# An antibody Fv against a bacterial nucleotidyltransferase domain

A glutamate projects from a strand of the target, a bacterial nucleotidyltransferase domain-containing protein, and loops from both antibody chains gather around it. Every structure and change in binding described here comes from computer prediction, not laboratory measurement.

Target: MTMSMSMAVATDIEDKVRRFLRLASGKIRIVQAYLFGSSAKGTRHEWSDIDIAIVSPDFSGDPFEDSKLFFPFILQVDRAIEVHPFRPEAFTEANPFVKEILASGVPVEVVSLE

Starting Fv: VH: QVHLVQSGAEVKEPGSSVTVSCKASGGTSSFGGFSWVRQAPGQGLEWMGGIVPFLETATSAQRFQGRVTFTADESTTTVYMDLSSLRSDDTAVYYCARSQGHKPSSSGGRTYFSLASWGQGTLVTVSS VL: EIVMTQSPATLSLSSGERATLSCRASRSIGSGLAWYQQKPGQAPRLLIYDASNRATGFSARFAGSGSGTEFTLTISSLQSEDSAIYYCQQTYDLSLRTFGQGTKVEIK

Predicted structure:
Amino acid sequence: MTMSMSMAVATDIEDKVRRFLRLASGKIRIVQAYLFGSSAKGTRHEWSDIDIAIVSPDFSGDPFEDSKLFFPFILQVDRAIEVHPFRPEAFTEANPFVKEILASGVPVEVVSLE
Amino acid sequence: QVHLVQSGAEVKEPGSSVTVSCKASGGTSSFGGFSWVRQAPGQGLEWMGGIVPFLETATSAQRFQGRVTFTADESTTTVYMDLSSLRSDDTAVYYCARSQGHKPSSSGGRTYFSLASWGQGTLVTVSS
Amino acid sequence: EIVMTQSPATLSLSSGERATLSCRASRSIGSGLAWYQQKPGQAPRLLIYDASNRATGFSARFAGSGSGTEFTLTISSLQSEDSAIYYCQQTYDLSLRTFGQGTKVEIK
């Protein structure tokens, strides 16, 4: 079903993203965040991943170590959450994946310290 | 298109508090934030702080910390500014403004949030 | 705190002249710079976002440029309706979104 217009589904995804990002922002300085993939395009289904890009100068740059920071939060909120960590210098349009996030993702305004 | 309508003008005594409301309509994004900006008579714009209702997070400029509180009611799409311990130099027009992230056409991979929509302003006069 | 400094304070020009407004940031802000136009008795309006992108509803006579610490707003042929105060704002540090002090543009 390509057009799930259910307010419950949209509200549920929004609540999960909200709860997750609140937890994550207590752990690291988030300077940019994006919701992307099927959840950003309104094509999501019950089993769809919730793809969240997070940009932070606090990430080590090791994908495994950086992703481990979020396991407790993912388990607490929703296991469908897929976190895509980036250091600021890696979040550039030279990376085709970042280019796609910027083109189709929904930016989430964050409040962060420099 | 987002429309921001603010509460009406207020006249307050020194030492009191004021609450200014700002109701958003017309397709407000749940992921963006609001700023409050004030302008004293004949003066420039002063950013006071803001709130990201989606994250329930707020920040204020240091000069207002301890006196200003920003809150939101998502059910009514309304944000509020509460300013306490009013003094005569708080006399100003208070604006709410809605942030928007813009998709870059040639940016180096960063989204900035500018104040794309503004309320009409609320004059708060603190009698001397 | 990122301090935004605008110059000149007042720019008085004849209709049809080219206006150049400067905004300097105390540290690099990349392209995180917005310009706003404010006419007497009105709320500010977003004019330029991301340093160089013109907002909907503004003539191509308005152009923004710059990056890092130095930014410019140019009005290529000044019209009477362009009389206003123009503010820059850094949008780089979301925790404190400071404005410049403004440049008043007047038609002689």
């Amino acid at each position: 079903m390509t057009m799930s217009m259910s307010m419950a589904v949209a509200t549920d995804i929004e609540d999960k993203v909200r709860r997750f990002l609140r937890l994550a922002s207590g752990k690291i300085r988030i300077v940019q965040a994006y919701l992307f993939g099927s959840s950003a395009k309104g094509t999501r289904h019950e089993w769809s991943d919730i793809d969240i890009a997070i940009v932070s100068p606090d990430f080590s740059g090791d994908p495994f170590e950086d992703s481990k920071l979020f396991f407790p939060f993912i388990l607490q909120v929703d296991r469908a959450i897929e976190v895509h960590p980036f250091r600021p210098e890696a979040f550039t349009e030279a990376n085709p994946f970042v280019k796609e996030i910027l083109a189709s993702g929904v930016p989430v305004e964050v409040v962060s310290l420099e | 298109q987002v429309h921001l309508v603010q509460s009406g003008a207020e006249v307050k005594e020194p030492g009191s508090s004021v609450t200014v409301s700002c109701k958003a309509s017309g397709g407000t994004s749940s992921f963006g934030g609001f700023s409050w900006v004030r302008q004293a008579p004949g003066q420039g714009l002063e950013w006071m702080g803001g709130i990201v209702p989606f994250l329930e997070t707020a920040t204020s400029a240091q000069r207002f910390q301890g006196r200003v509180t920003f809150t939101a009611d998502e059910s009514t799409t309304t944000v509020y500014m509460d300013l306490s311990s009013l003094r005569s130099d708080d006399t100003a027009v208070y604006y709410c403004a809605r942030s928007q992230g813009h998709k870059p056409s040639s940016s180096g991979g960063r989204t900035y949030f500018s104040l794309a929509s503004w309320g009409q302003g609320t004059l708060v006069t603190v009698s001397s | 705190e990122i301090v935004m400094t605008q110059s000149p304070a007042t720019l008085s020009l004849s209709s049809g002249e080219r206006a150049t407004l400067s905004c300097r940031a105390s540290r690099s802000i990349g392209s995180g710079l917005a310009w706003y136009q404010q006419k007497p008795g009105q709320a500010p309006r977003l004019l330029i976002y991301d340093a160089s992108n013109r907002a909907t509803g503004f003539s191509a006579r308005f152009a923004g440029s710059g990056s890092g610490t130095e930014f410019t707003l140019t009005i290529s042929s000044l019209q009477s309706e362009d009389s206003a105060i123009y503010y820059c704002q850094q949008t780089y540090d979301l925790s404190l979104r400071t404005f410049g002090q403004g440049t008043k543009v007047e038609i002689k």

Numbering runs sequentially along each chain, and antibody residues are marked VH or VL. The glutamate, target Glu109, forms a salt bridge with VL Arg97 and hydrogen bonds with VH Ser99 and the backbones of VH Phe31 and Gly33. Nearby, VH Phe31, Phe54, Leu55 and Phe113 cover a largely nonpolar surface that includes target Leu21, Pro107 and Val108. Each mutant is made from, and compared with, the parent sequence, meaning the best design so far.

## CDR-H2 and the neighbouring heavy-chain loops

Glutamate in place of VH Leu55, with histidine in place of VH Thr57, leaves predicted binding about as it is. The leucine lies against target Leu21 and Val110, whereas the glutamate only grazes target Arg22 and the histidine finds no lasting partner. The antibody shifts, and VH Glu56 loses its salt bridge to target Arg22. VH Phe54 takes over the vacated nonpolar patch, which may offset these losses. Neither change is kept.

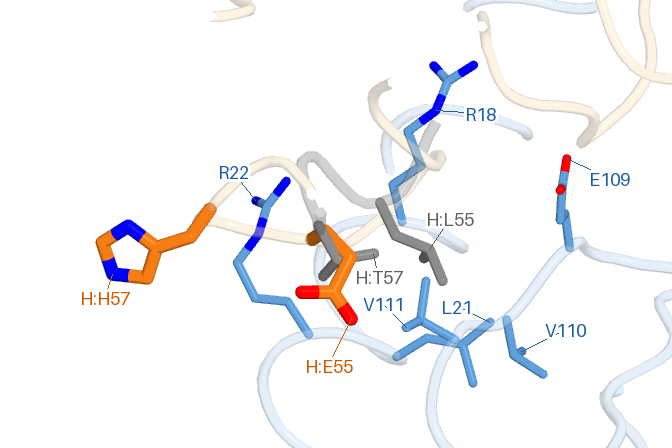
Glutamate in place of VH Leu55 and histidine in place of VH Thr57 near target Leu21, Arg22 and Val111, with old side chains gray, new ones orange and target residues blue. Each close-up shows one of several predicted models, with close polar atoms joined by dashes; only those that persist from model to model count as bonds in the text.

For leucine in place of both VH Phe31 and VH Gly108, predicted affinity falls below that of the parent sequence. The CDR-H1 phenylalanine rests on target Leu35, Val106 and Val108, while the CDR-H3 glycine skims a target loop. The mutant cannot be placed reliably, so lost aromatic packing and crowding at the glycine both remain possible causes.

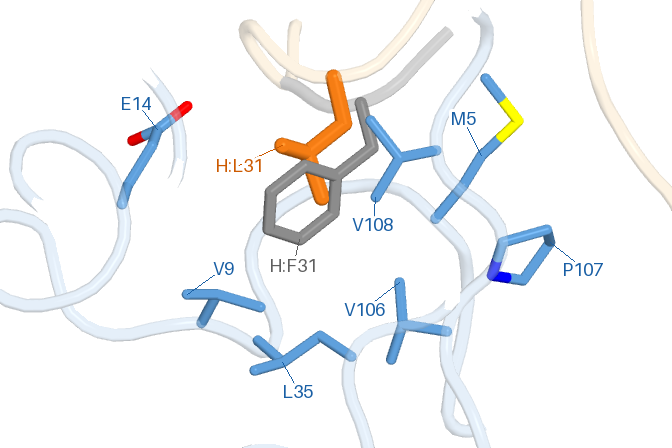
Leucine in place of VH Phe31, with target Leu35, Val106 and Val108.

With lysine in place of VH Leu55 and tyrosine in place of VH Ser99, the antibody is predicted to grip the target far worse. No dependable binding arrangement emerges. Lysine would bring positive charge near target Arg18 and Arg22, and tyrosine may not fit where serine bonds to target Glu109.

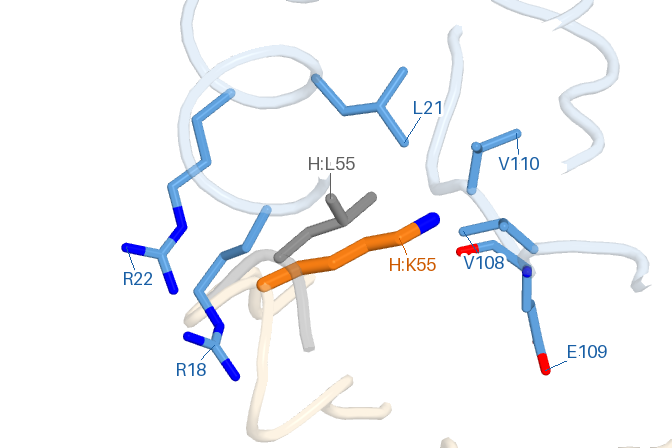
Lysine in place of VH Leu55, overlaid on the parent's pose near target Arg18, Leu21 and Arg22.

## Where CDR-H1 and CDR-H3 flank the strand

Glutamine in place of VH Gly32, with serine in place of VL Leu96, is expected to raise affinity. The glycine only brushes target Glu109, but glutamine reaches far enough to hydrogen-bond to the backbone of target Pro107. VL position 96 has no persistent contact before or after. The new bond is a plausible cause, although neither change is tested alone. Both enter the parent sequence.

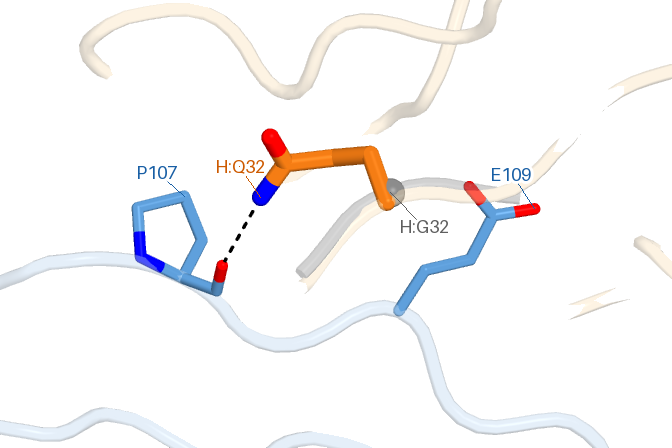
Glutamine in place of VH Gly32, with target Pro107 and Glu109.

Against this parent sequence, the mutant with tyrosine in place of VH Ser105 ties on predicted affinity. The serine lies just within reach of target Glu93, and the ring settles on nothing, apparently adding bulk without adding interface. Serine stays.

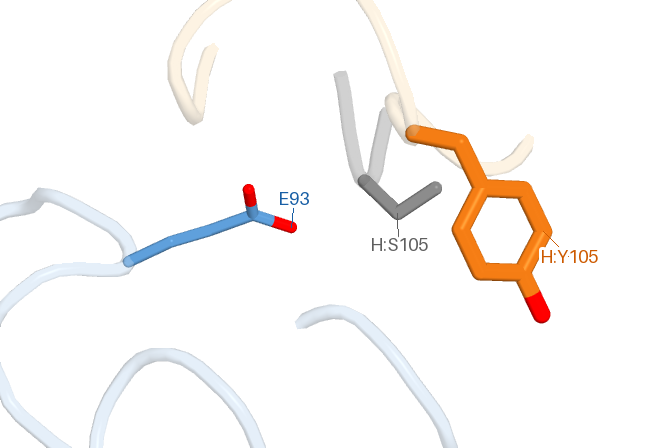
Tyrosine in place of VH Ser105, with target Glu93.

Tyrosine in place of VH Ser99, with phenylalanine in place of VH Gly109, weakens predicted binding. The serine's bond to target Glu109 disappears as the antibody docks differently, with the tyrosine on target Phe71 and Leu75 and the phenylalanine on target Pro63 and Phe64. These nonpolar contacts seem a poor exchange for the original fit.

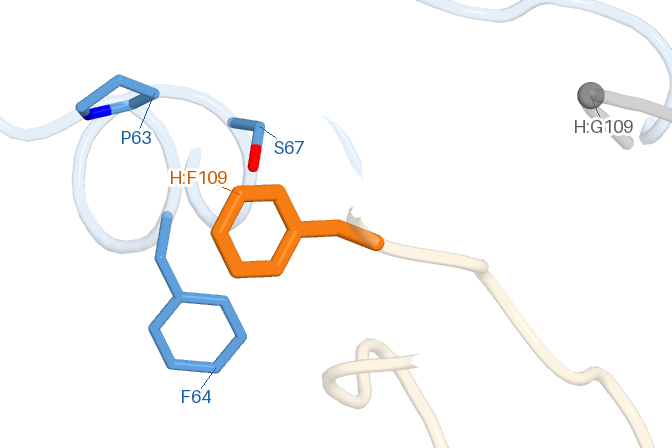
Phenylalanine in place of VH Gly109 near target Pro63 and Phe64, with the parent overlaid on the new pose.

For serine in place of VH Gln32 and threonine in place of VH Ser99, computed affinity is roughly retained. The shorter serine gives up the bond to target Pro107. Threonine preserves the hydrogen bond to target Glu109 and also packs against it, so a gain may balance a loss. The parent sequence stands.

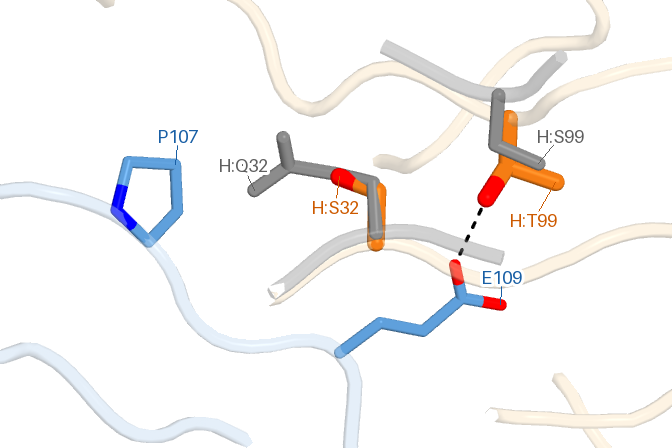
Threonine in place of VH Ser99 and serine in place of VH Gln32, with target Pro107 and Glu109.

With threonine in place of VH Gly108 and serine in place of VH Thr111, the modelled grip is worse. The new threonine merely grazes target Glu93. VH Thr111 hydrogen-bonds to target Gln32 and Tyr34, whereas serine bonds only to the tyrosine, through backbone. VH Gln32 also loses its bond to target Pro107, suggesting that the loosening spreads between loops.

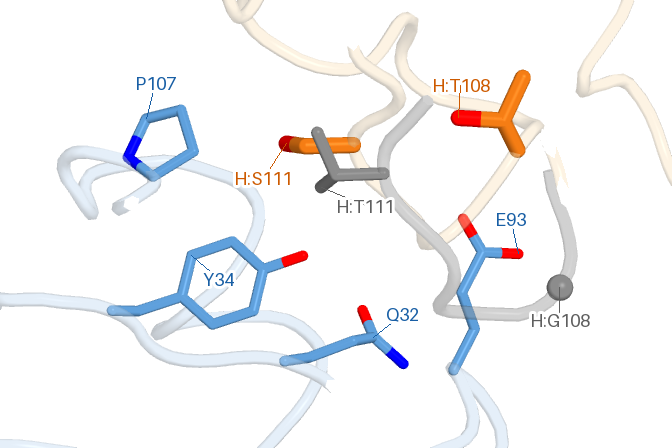
Serine in place of VH Thr111 and threonine in place of VH Gly108, with target Gln32, Tyr34, Glu93 and Pro107.

## The nonpolar surface between helix and strand

Methionine in place of VH Leu55 is expected to increase affinity. Leucine touches target Leu21 and Val110, while methionine keeps only the first, so the contacts do not explain the gain. Its flexible, unbranched side chain may simply sit more comfortably against the helix. Methionine joins the parent sequence.

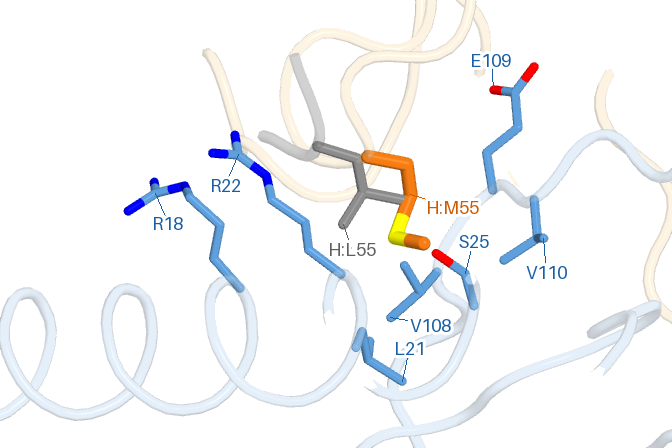
Methionine in place of VH Leu55, with target Leu21, Arg22 and Val110.

Against the updated parent sequence, the mutant with valine in place of VH Phe31 loses on predicted affinity. Valine preserves the backbone bond to target Glu109 and the packing against target Val108, but no longer reaches target Glu14, Leu35 or Val106. This single change suggests that nonpolar character is insufficient here without the ring's breadth.

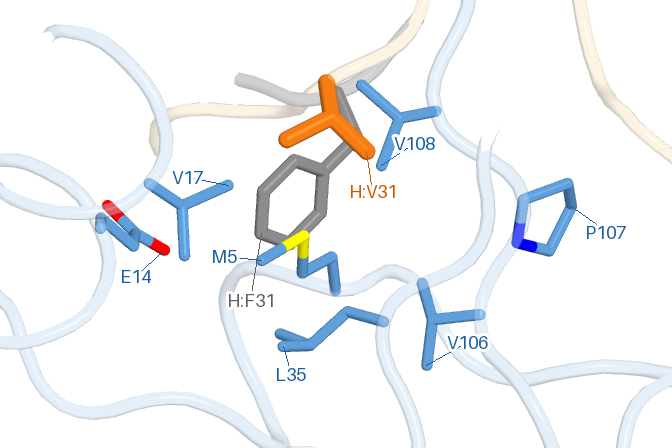
Valine in place of VH Phe31, with target Glu14, Leu35, Val106 and Val108.

## Around the central glutamate

Leucine in place of VL Ser95, with tryptophan in place of VL Arg97, weakens modelled binding. The leucine finds target Leu113, but tryptophan cannot replace the salt bridge to target Glu109 and makes no stable contact. The antibody shifts, and VH Gln32 releases target Pro107. Loss of the charge pair is a likely contributor.

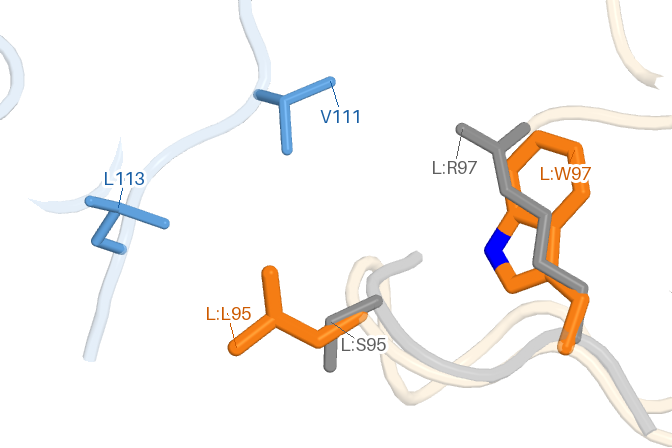
Leucine in place of VL Ser95 and tryptophan in place of VL Arg97 near target Val111 and Leu113, with the parent overlaid on the new pose.

For glutamate in place of VH Phe31 and arginine in place of VH Gly33, predicted affinity is greatly diminished. With no trustworthy model of the mutant complex, the explanation rests on the parent. Glutamate would put charge on a nonpolar patch, and arginine may crowd the spot where the glycine backbone bonds to target Glu109, despite having the complementary charge.

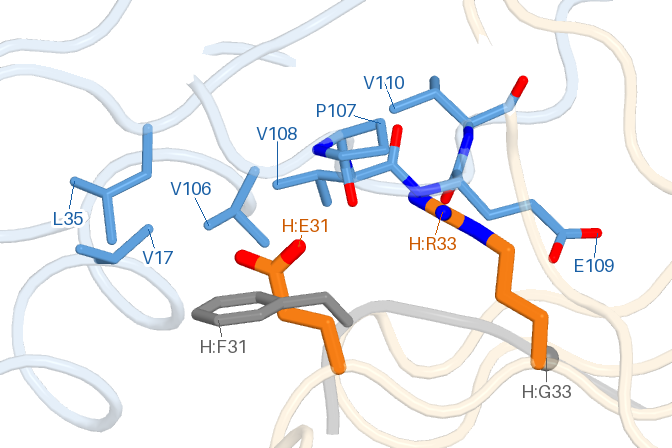
Glutamate in place of VH Phe31 and arginine in place of VH Gly33, overlaid on the parent's pose near target Leu35, Val108 and Glu109.

With aspartate in place of VH Ser105 and glycine in place of VL Arg97, the antibody is predicted to hold the target far less well. Its position becomes uncertain. The serine has no lasting contact in the parent, so suspicion again falls on removing the salt bridge to target Glu109, though an added negative charge near this acidic site could also hurt.

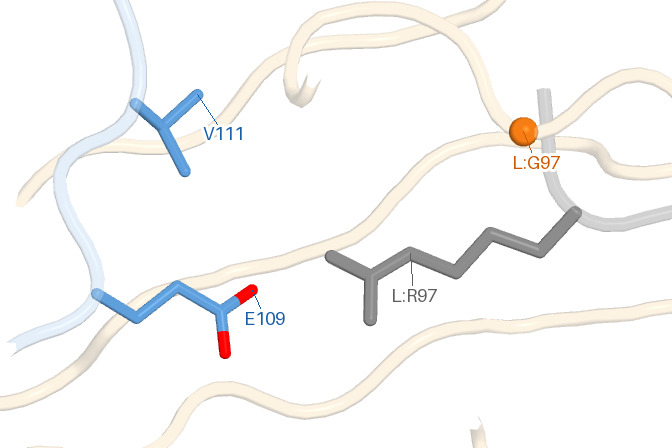
Glycine in place of VL Arg97, with target Glu109 and Val111.

## The flanks of the interface

Tryptophan in place of VH Thr111, with arginine in place of VL Leu94, is expected to lower affinity. Tryptophan retains the contacts with target Tyr34 and Pro107 and adds target Gln32 and Leu102. Arginine bonds to the backbones of target Val31 and Val110, where leucine made little contact. Elsewhere, VH Lys103 loses its bond to target Gly105, and VH Phe113 leaves target Val108. The contacts give no clear explanation, but they show that adding interactions need not improve a design.

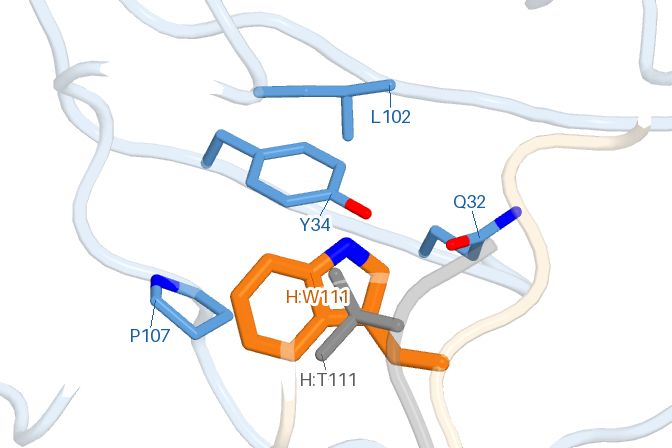
Tryptophan in place of VH Thr111, with target Gln32, Tyr34, Leu102 and Pro107.

Against the parent sequence, the mutant with aspartate in place of VH Thr111 and leucine in place of VH Phe113 loses heavily on predicted affinity. Aspartate abandons target Tyr34 and Pro107, and leucine packs only against target Glu109, whereas the ring also covers the proline. The antibody shifts, and new contacts from neighbouring CDR-H3 residues apparently fail to compensate.

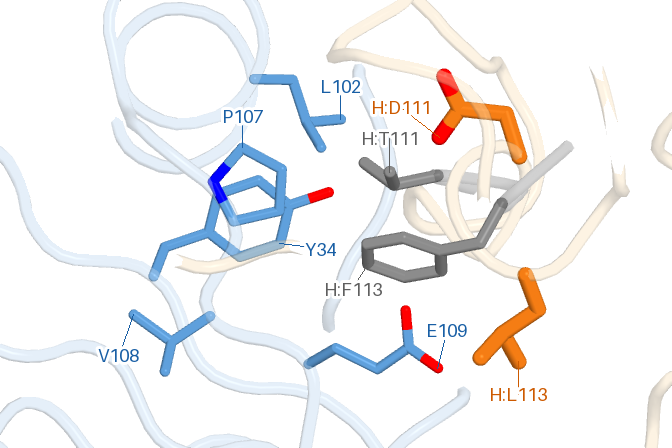
Leucine in place of VH Phe113 and aspartate in place of VH Thr111, with target Tyr34, Pro107 and Glu109.

Arginine in place of VH Ser30, with serine in place of VL Leu94, strengthens predicted binding. A hydrogen bond to target Glu14 becomes a salt bridge, despite the like charge of target Arg18 nearby, and the small VL serine bonds to the backbone of target Ser112. The antibody shifts, bringing VH Met55 onto target Val108 and drawing VH Phe31 off target Leu35. Either change could supply the gain, and both are kept.

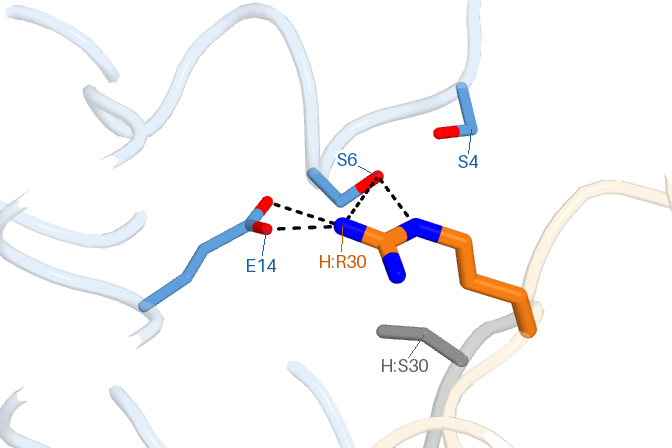
Arginine in place of VH Ser30 near target Glu14, with the parent overlaid on the new pose.

## The interface as a whole

The best design carries VH Arg30, Gln32 and Met55 with VL Ser94 and Ser96. Its complex is modelled with confidence, and it is predicted to bind far better than the starting Fv.

Final Fv: VH: QVHLVQSGAEVKEPGSSVTVSCKASGGTSRFQGFSWVRQAPGQGLEWMGGIVPFMETATSAQRFQGRVTFTADESTTTVYMDLSSLRSDDTAVYYCARSQGHKPSSSGGRTYFSLASWGQGTLVTVSS VL: EIVMTQSPATLSLSSGERATLSCRASRSIGSGLAWYQQKPGQAPRLLIYDASNRATGFSARFAGSGSGTEFTLTISSLQSEDSAIYYCQQTYDSSSRTFGQGTKVEIK

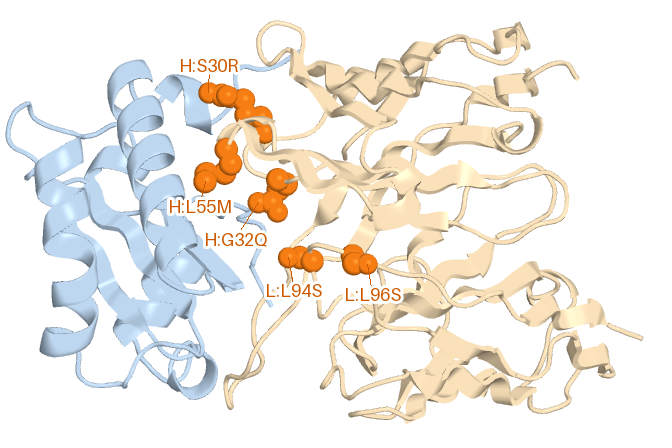
The final complex, with the target pale blue, the antibody pale orange and side chains that differ from the start as orange spheres.

The predictions favor a binder that surrounds target Glu109 with arginine at VL 97, a small hydroxyl side chain at VH 99 and the CDR-H1 backbone, including VH Gly33. On the adjacent nonpolar surface, they favor a broad aromatic ring at VH 31 and flexible methionine at VH 55, both preferences supported by single changes. VH Phe54, Thr111 and Phe113 complete the central contacts.

Around this core, paired changes point more tentatively to polar side chains of suitable reach: arginine at VH 30 for target Glu14, and glutamine at VH 32 and serine at VL 94 for the target's backbone. The predictions discourage shrinking VH Phe31 and, on the evidence of paired changes, removing the charge at VL 97, putting bulk at VH 33 or 99, or replacing VH Thr111 or the CDR-H3 glycines at VH 108 and 109.